The starting design was a 76-residue minibinder lying against an ArnR1-like winged helix-turn-helix domain-containing protein from a Hadesarchaea archaeon.

Starting design: MSESERERRRRRKARVQRAAGNIIVALARSRIDDPRELARLAQLSRELRNSDDPDVLYGAFMAIVEIRINWMDENS

Target: MAVRDVIRWLGESEHAKKVFEEIGKGRIGAMELGKSLGMKWWLLRHILEELKEEGLVTEEEDGYVLTQKGEEVREILGSLEKVKEV

A model of the two together, with the target as the first chain:
Amino acid sequence: MAVRDVIRWLGESEHAKKVFEEIGKGRIGAMELGKSLGMKWWLLRHILEELKEEGLVTEEEDGYVLTQKGEEVREILGSLEKVKEV
Amino acid sequence: MSESERERRRRRKARVQRAAGNIIVALARSRIDDPRELARLAQLSRELRNSDDPDVLYGAFMAIVEIRINWMDENS
């Protein structure tokens, strides 16, 4: 998936955006993600698999972290949000 | 235009300029070297400096974002 499509997906999916942003705050395991976000397990698992497939996150021994591509996408999303702030 | 409206426009312009600058720094770190894209970035930077029109500022910012996204796709 092209980076433009990833940006659109994260902008249009509140659940995917929340998961991505929470991982962006620092390493976090799937269990704690589910509890923190109040998200059903099947939905969280699906989103995590999609984030991994797009190369935005990687699963490590201690939980999920952003990849370099993930950090770059996070910076773009952050810039878009800052320009749109009321 | 009132002074408070003029001030709001200046603050919005500064915010747009900062956000655009961060993206330009990221492009420099990724070693963008296409002369046409570099010239376009310079033109967009001049538009950000010289315009007070919010639509021109937003359009220039979004064009810079698009260059960033395209460069990532070409170099990932």

All structures and binding changes here were computed predictions, not measurements.

Binder helix 3 made most of the contacts. Its Tyr58, Phe61, Met62 and Arg68 followed the target's C-terminal helix from Val83 back to Glu72, while binder Glu66, Ile69, Asn70, Met72 and Asp73 met the target's N-terminal residues. From binder helix 1, Arg15 reached target Lys82 and Glu85, and Ile23 touched target Ser79.

Step 1 was Tyr58→Ile in helix 3, where the tyrosine had rested on target Val83. Against the target, the variant was predicted to perform on par with the starting design, which remained the working design. Isoleucine only grazed Val83, suggesting that close packing from this position mattered little.

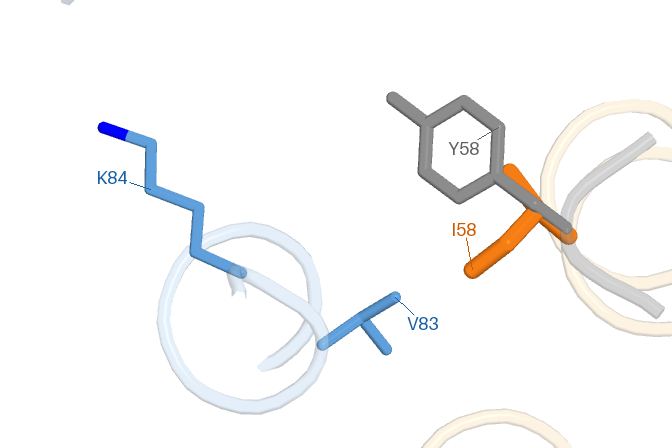
Tyr58→Ile, with the old side chain in gray, the new one in orange and target Val83 and Lys84 in blue. Here and below, any dashes link polar atoms that lie close in one sampled model; the text follows the consensus of the predictions, so the two can differ.

Step 2, Gln17→Phe, replaced a helix 1 residue that had no lasting contact with the target. The mutation was expected to strengthen the complex and was kept. The ring settled on target Val83 and Val86, probably burying these hydrophobic side chains. Binder Lys13 and Val16 also reached Val86, and Ile24 met target Ile76, while binder Arg15 and Ile23 lost contacts.

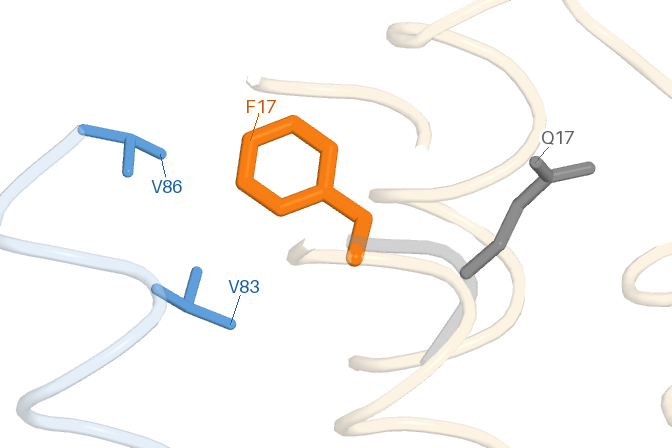
Gln17→Phe beside target Val83 and Val86.

Step 3 was Ile69→Met in helix 3, where isoleucine had nestled among target Val3, Arg4 and Ile7. The predicted binding outlook was strongly negative, and Ile69 stayed. The variant could not be placed reliably on the target, so its contacts were unknown. This site may suit a compact, branched side chain better than a long, flexible one.

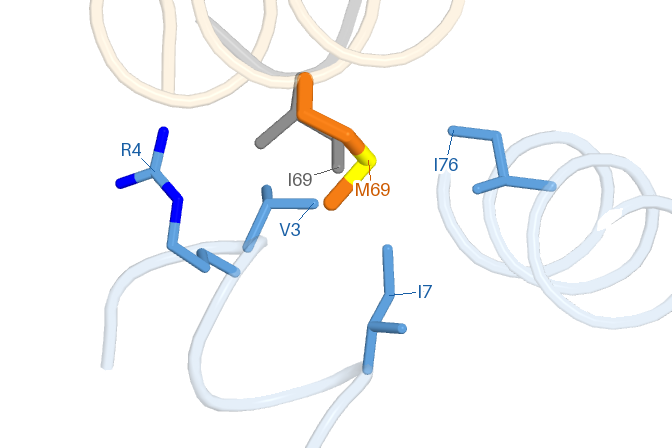
Ile69→Met laid onto the earlier design's pose, with target Val3, Arg4, Ile7 and Ile76.

Step 4, Ile24→Met, changed a helix 1 residue touching target Glu75, Ile76 and Ser79. The variant was predicted to outperform the working design and replaced it. Methionine touched only Ile76, but binder Arg31 gained packing against target Glu72 and a salt bridge to Glu75, and binder Met62 met target Leu80. The benefit may have come from these adjustments more than from methionine's own packing.

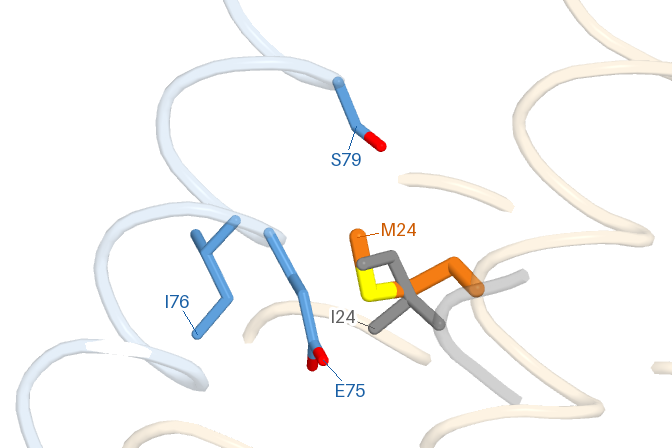
Ile24→Met near target Glu75, Ile76 and Ser79.

Step 5 paired Ala20→Thr with Leu27→His in helix 1. Alanine had just brushed target Val83, and leucine had leaned on target Glu75. The pair was expected to leave the complex about as strong and was not kept. Thr20 packed against target Ser79 and Val83, but His27 scarcely reached Glu75, and binder Arg31 lost its salt bridge. Gains and losses may have cancelled.

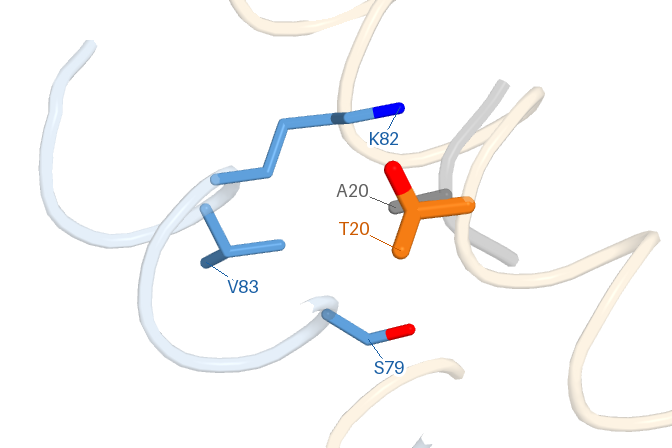
Ala20→Thr with target Ser79, Lys82 and Val83.

Step 6, Phe17→Gln, restored the original residue where the ring had covered target Val83 and Val86. The computed binding outlook was negative, so Phe17 stayed. Glutamine found no steady partner, binder Lys13 and Val16 left Val86, and Met24 left target Ile76. The ring apparently helped seat the rest of helix 1.

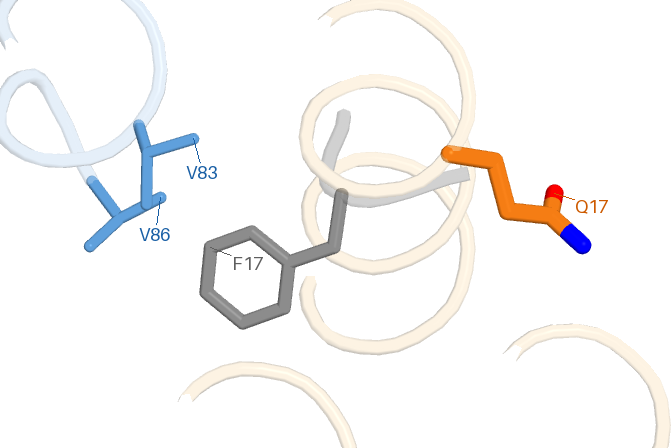
Phe17→Gln beside target Val83 and Val86.

Step 7, Phe17→Glu, put a charge in place of that same ring over target Val83 and Val86. The variant was predicted to perform worse than the working design and was dropped. Glutamate held no contact, the pose shifted, and binder Lys13, Val16 and Met24 lost the same partners again. The two valines seemed to favor a hydrophobic neighbor over a polar one, charged or not.

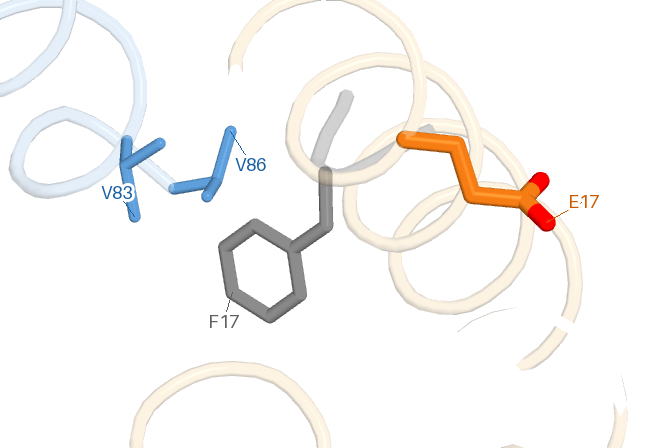
Phe17→Glu beside target Val83 and Val86.

Step 8 combined Val16→Asn and Arg31→Tyr in helix 1. Valine had touched target Val86, while arginine had lain against target Glu72 and paired with Glu75. Together the mutations were expected to weaken the complex greatly, and neither was kept. Asn16 still touched Val86, but Tyr31 only skimmed Glu72, and binder Met24 lost target Ile76. The missing salt bridge was a plausible cause, though the two effects could not be separated.

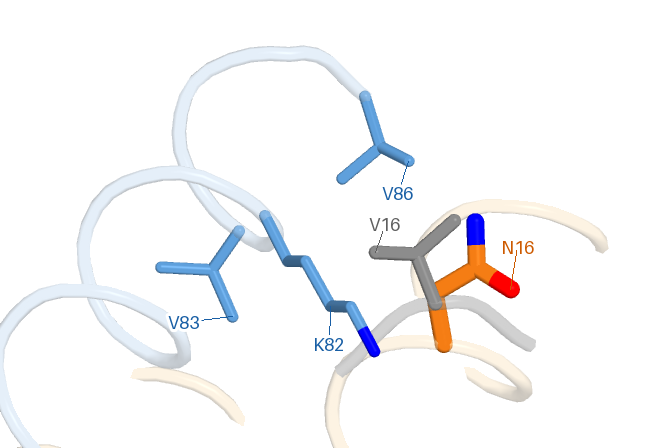
Val16→Asn with target Lys82, Val83 and Val86.

Step 9, Arg31→Gly, removed the side chain that engaged target Glu72 and Glu75. The predicted binding outlook was sharply negative, and Arg31 stayed. Glycine made no stable contact and the pose moved, taking binder Lys13 and Val16 off target Val86 and binder Phe17 off target Val83. Both the lost charge pairing and glycine's tendency to loosen helices may have contributed.

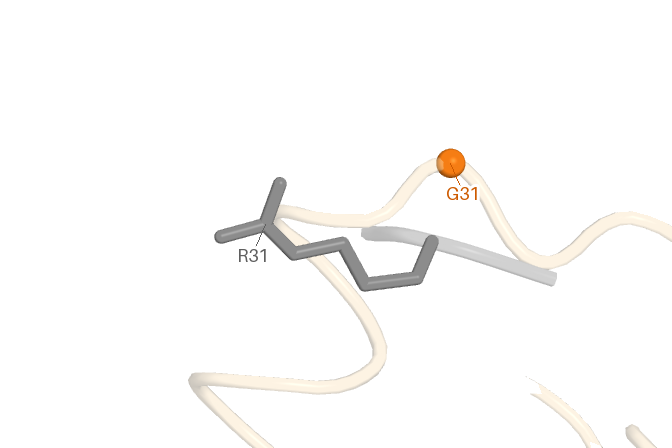
Arg31→Gly, with the old binder laid onto the new pose.

Step 10 joined Ala20→Val in helix 1 with Arg68→Phe in helix 3. Alanine had hardly reached target Val83, while arginine had formed salt bridges with target Glu72 and Glu75 and rested on Ile76. The variant was predicted to perform better and became the working design. Val20 met target Ser79 and Lys82, and Phe68 lay against target Glu72 and Ile76. Binder Ile23 and Met24 gained packing, although Arg31 lost its Glu75 salt bridge and its packing on Glu72. Added nonpolar contact probably outweighed the lost charge pairs, but neither mutation could be credited alone.

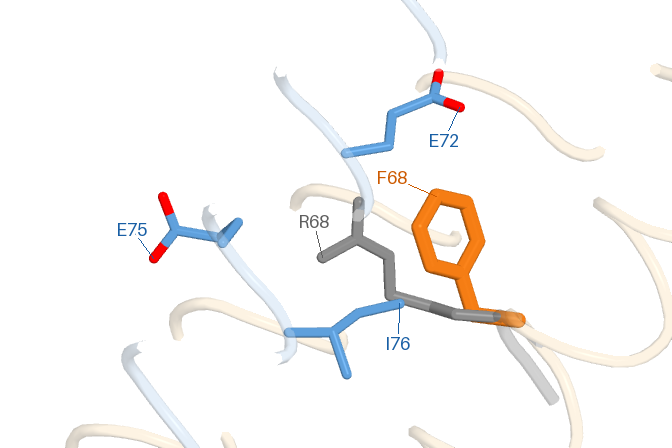
Arg68→Phe with target Glu72, Glu75 and Ile76.

Step 11 was Lys13→Met in helix 1, where lysine had touched target Val86. The mutation was expected to leave the complex essentially unchanged and was not adopted. Methionine made the same contact, suggesting that lysine's hydrocarbon stem served as well and that its charge mattered little.

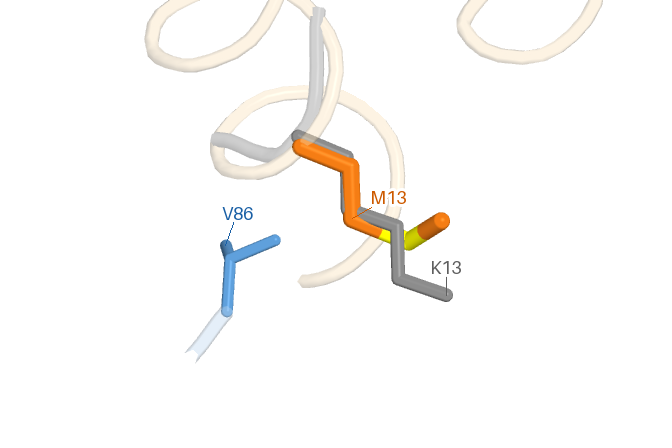
Lys13→Met next to target Val86.

Step 12 combined Met24→Ile and Met72→Leu. Met24 had by then spread over target Glu75, Ile76 and Ser79, and Met72, in helix 3, had spanned target Val3 and Glu72. The modelled binding outlook was neutral, so both methionines stayed. Ile24 kept the same partners and Leu72 kept only Val3, while binder Leu27 and Arg31 picked up packing on Glu72, perhaps compensating. Methionine's earlier advantage at position 24 may have depended on its surroundings.

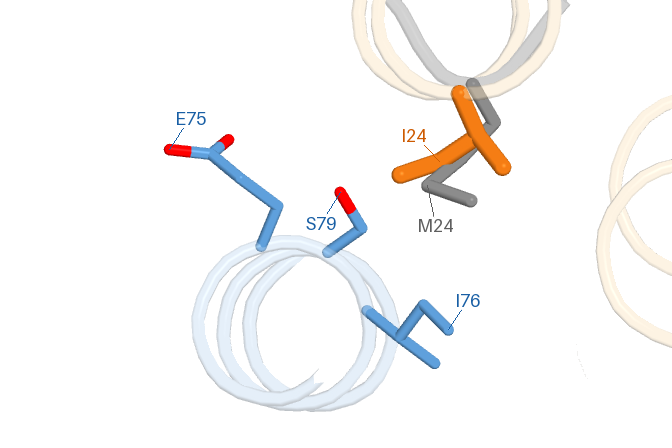
Met24→Ile near target Glu75, Ile76 and Ser79.

Step 13 paired Met72→His with Ser76→Tyr. Methionine had contacted target Val3 and Glu72, and the serine, in the binder's terminal loop, had grazed target Lys69. The variant was predicted to perform worse than the working design and was dropped. His72 kept methionine's partners, Tyr76 packed against Lys69, and both hydrogen-bonded to Glu72, but binder Ile69 lost Val3. The new hydrogen bonds, competing with water, may not have repaid that lost hydrophobic packing.

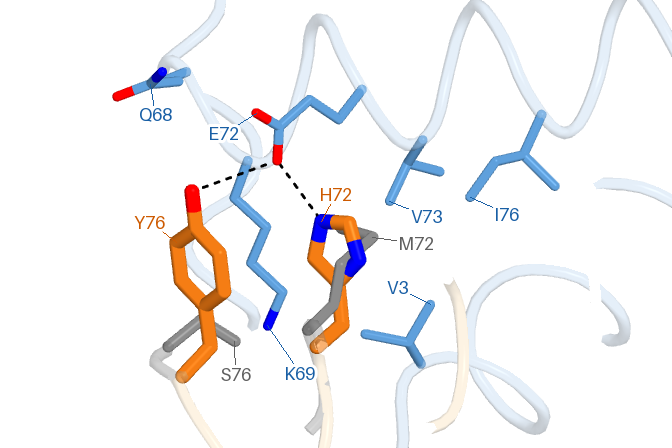
Met72→His and Ser76→Tyr among target residues including Val3, Lys69 and Glu72.

Step 14 was Asp73→Tyr in helix 3. Aspartate had touched target Ala2 and Val3 and hydrogen-bonded to the Val3 backbone. The mutation was expected to weaken the complex, so Asp73 stayed. Tyrosine retained only the Ala2 contact. The small carboxylate probably capped an exposed backbone amide at the start of the target's helix, a role poorly suited to a bulky ring.

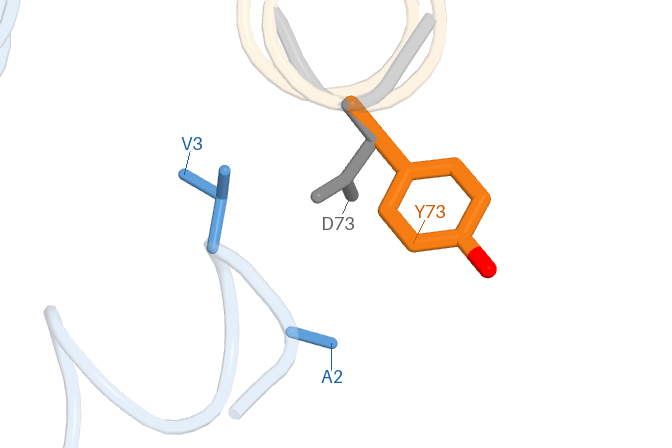
Asp73→Tyr beside target Ala2 and Val3.

Step 15 combined Phe68→Lys and Met72→Ile. The ring had covered target Glu72 and Ile76, and methionine had touched target Val3 and Glu72. The predicted binding outlook was neutral, and the working design stood. Lys68 formed salt bridges with target Glu72 and Glu75 while still touching Ile76, and Ile72 added target Lys69 to methionine's partners. Binder Val20 gained packing, whereas Ile23, Ile69 and Asp73 lost some. Position 68 seemed able to use either a ring or a long, positively charged side chain.

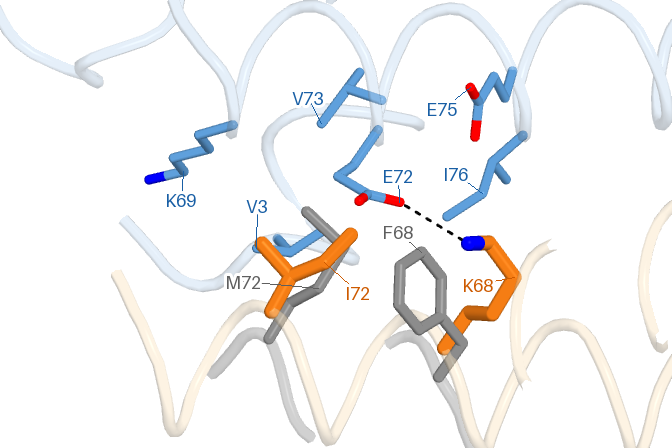
Phe68→Lys and Met72→Ile among target residues including Val3, Lys69, Glu72, Glu75 and Ile76.

Step 16 was Leu27→Pro in helix 1, where leucine had rested on target Glu75. Against the target, the variant was predicted to perform worse than the working design and was not kept. Proline made no lasting contact and, lacking a backbone amide hydrogen, probably disturbed the helix.

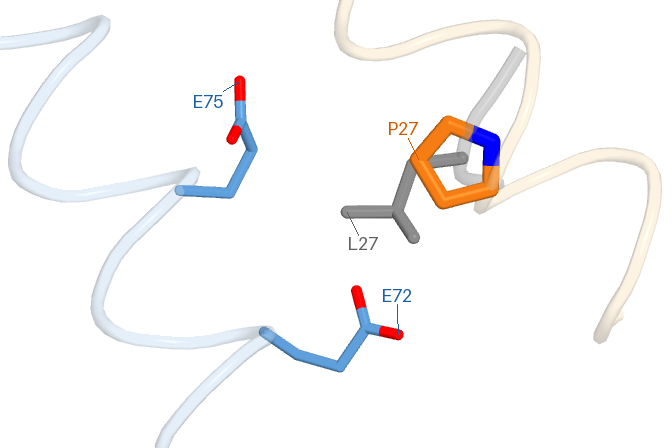
Leu27→Pro near target Glu72 and Glu75.

The best design overall was that of step 10, carrying Gln17→Phe, Ala20→Val, Ile24→Met and Arg68→Phe. It was predicted to bind far better than the starting design, with a confidently modelled interface.

Final design: MSESERERRRRRKARVFRAVGNIMVALARSRIDDPRELARLAQLSRELRNSDDPDVLYGAFMAIVEIFINWMDENS

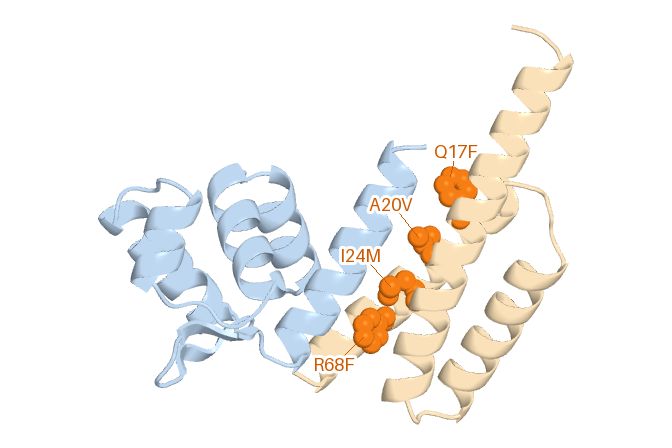
The final complex, with the target in pale blue, the binder in pale orange and side chains that differ from the start as orange spheres.

The predictions favored a binder that laid two largely nonpolar helix faces along the target's C-terminal helix and also held its N-terminus. On binder helix 1, this meant a hydrophobic ring at 17 over target Val83 and Val86, nonpolar side chains at 20, 24 and 27, and arginine at 31 by the target's acidic pair, bridging to Glu72 in the final model. On helix 3, it meant branched Ile69 against target Val3, Arg4 and Ile7, and Asp73 bonded to the Val3 backbone. Binder Phe61 and Met62 covered target Leu80 but were never varied.

There was latitude at binder positions 13 and 58 and, in paired mutations, for phenylalanine or lysine at 68 and several nonpolar residues at 72. The predictions disfavored polar residues at 17, glycine at 31, proline at 27, methionine at 69 and tyrosine at 73, as well as Asn16 with Tyr31 and His72 with Tyr76.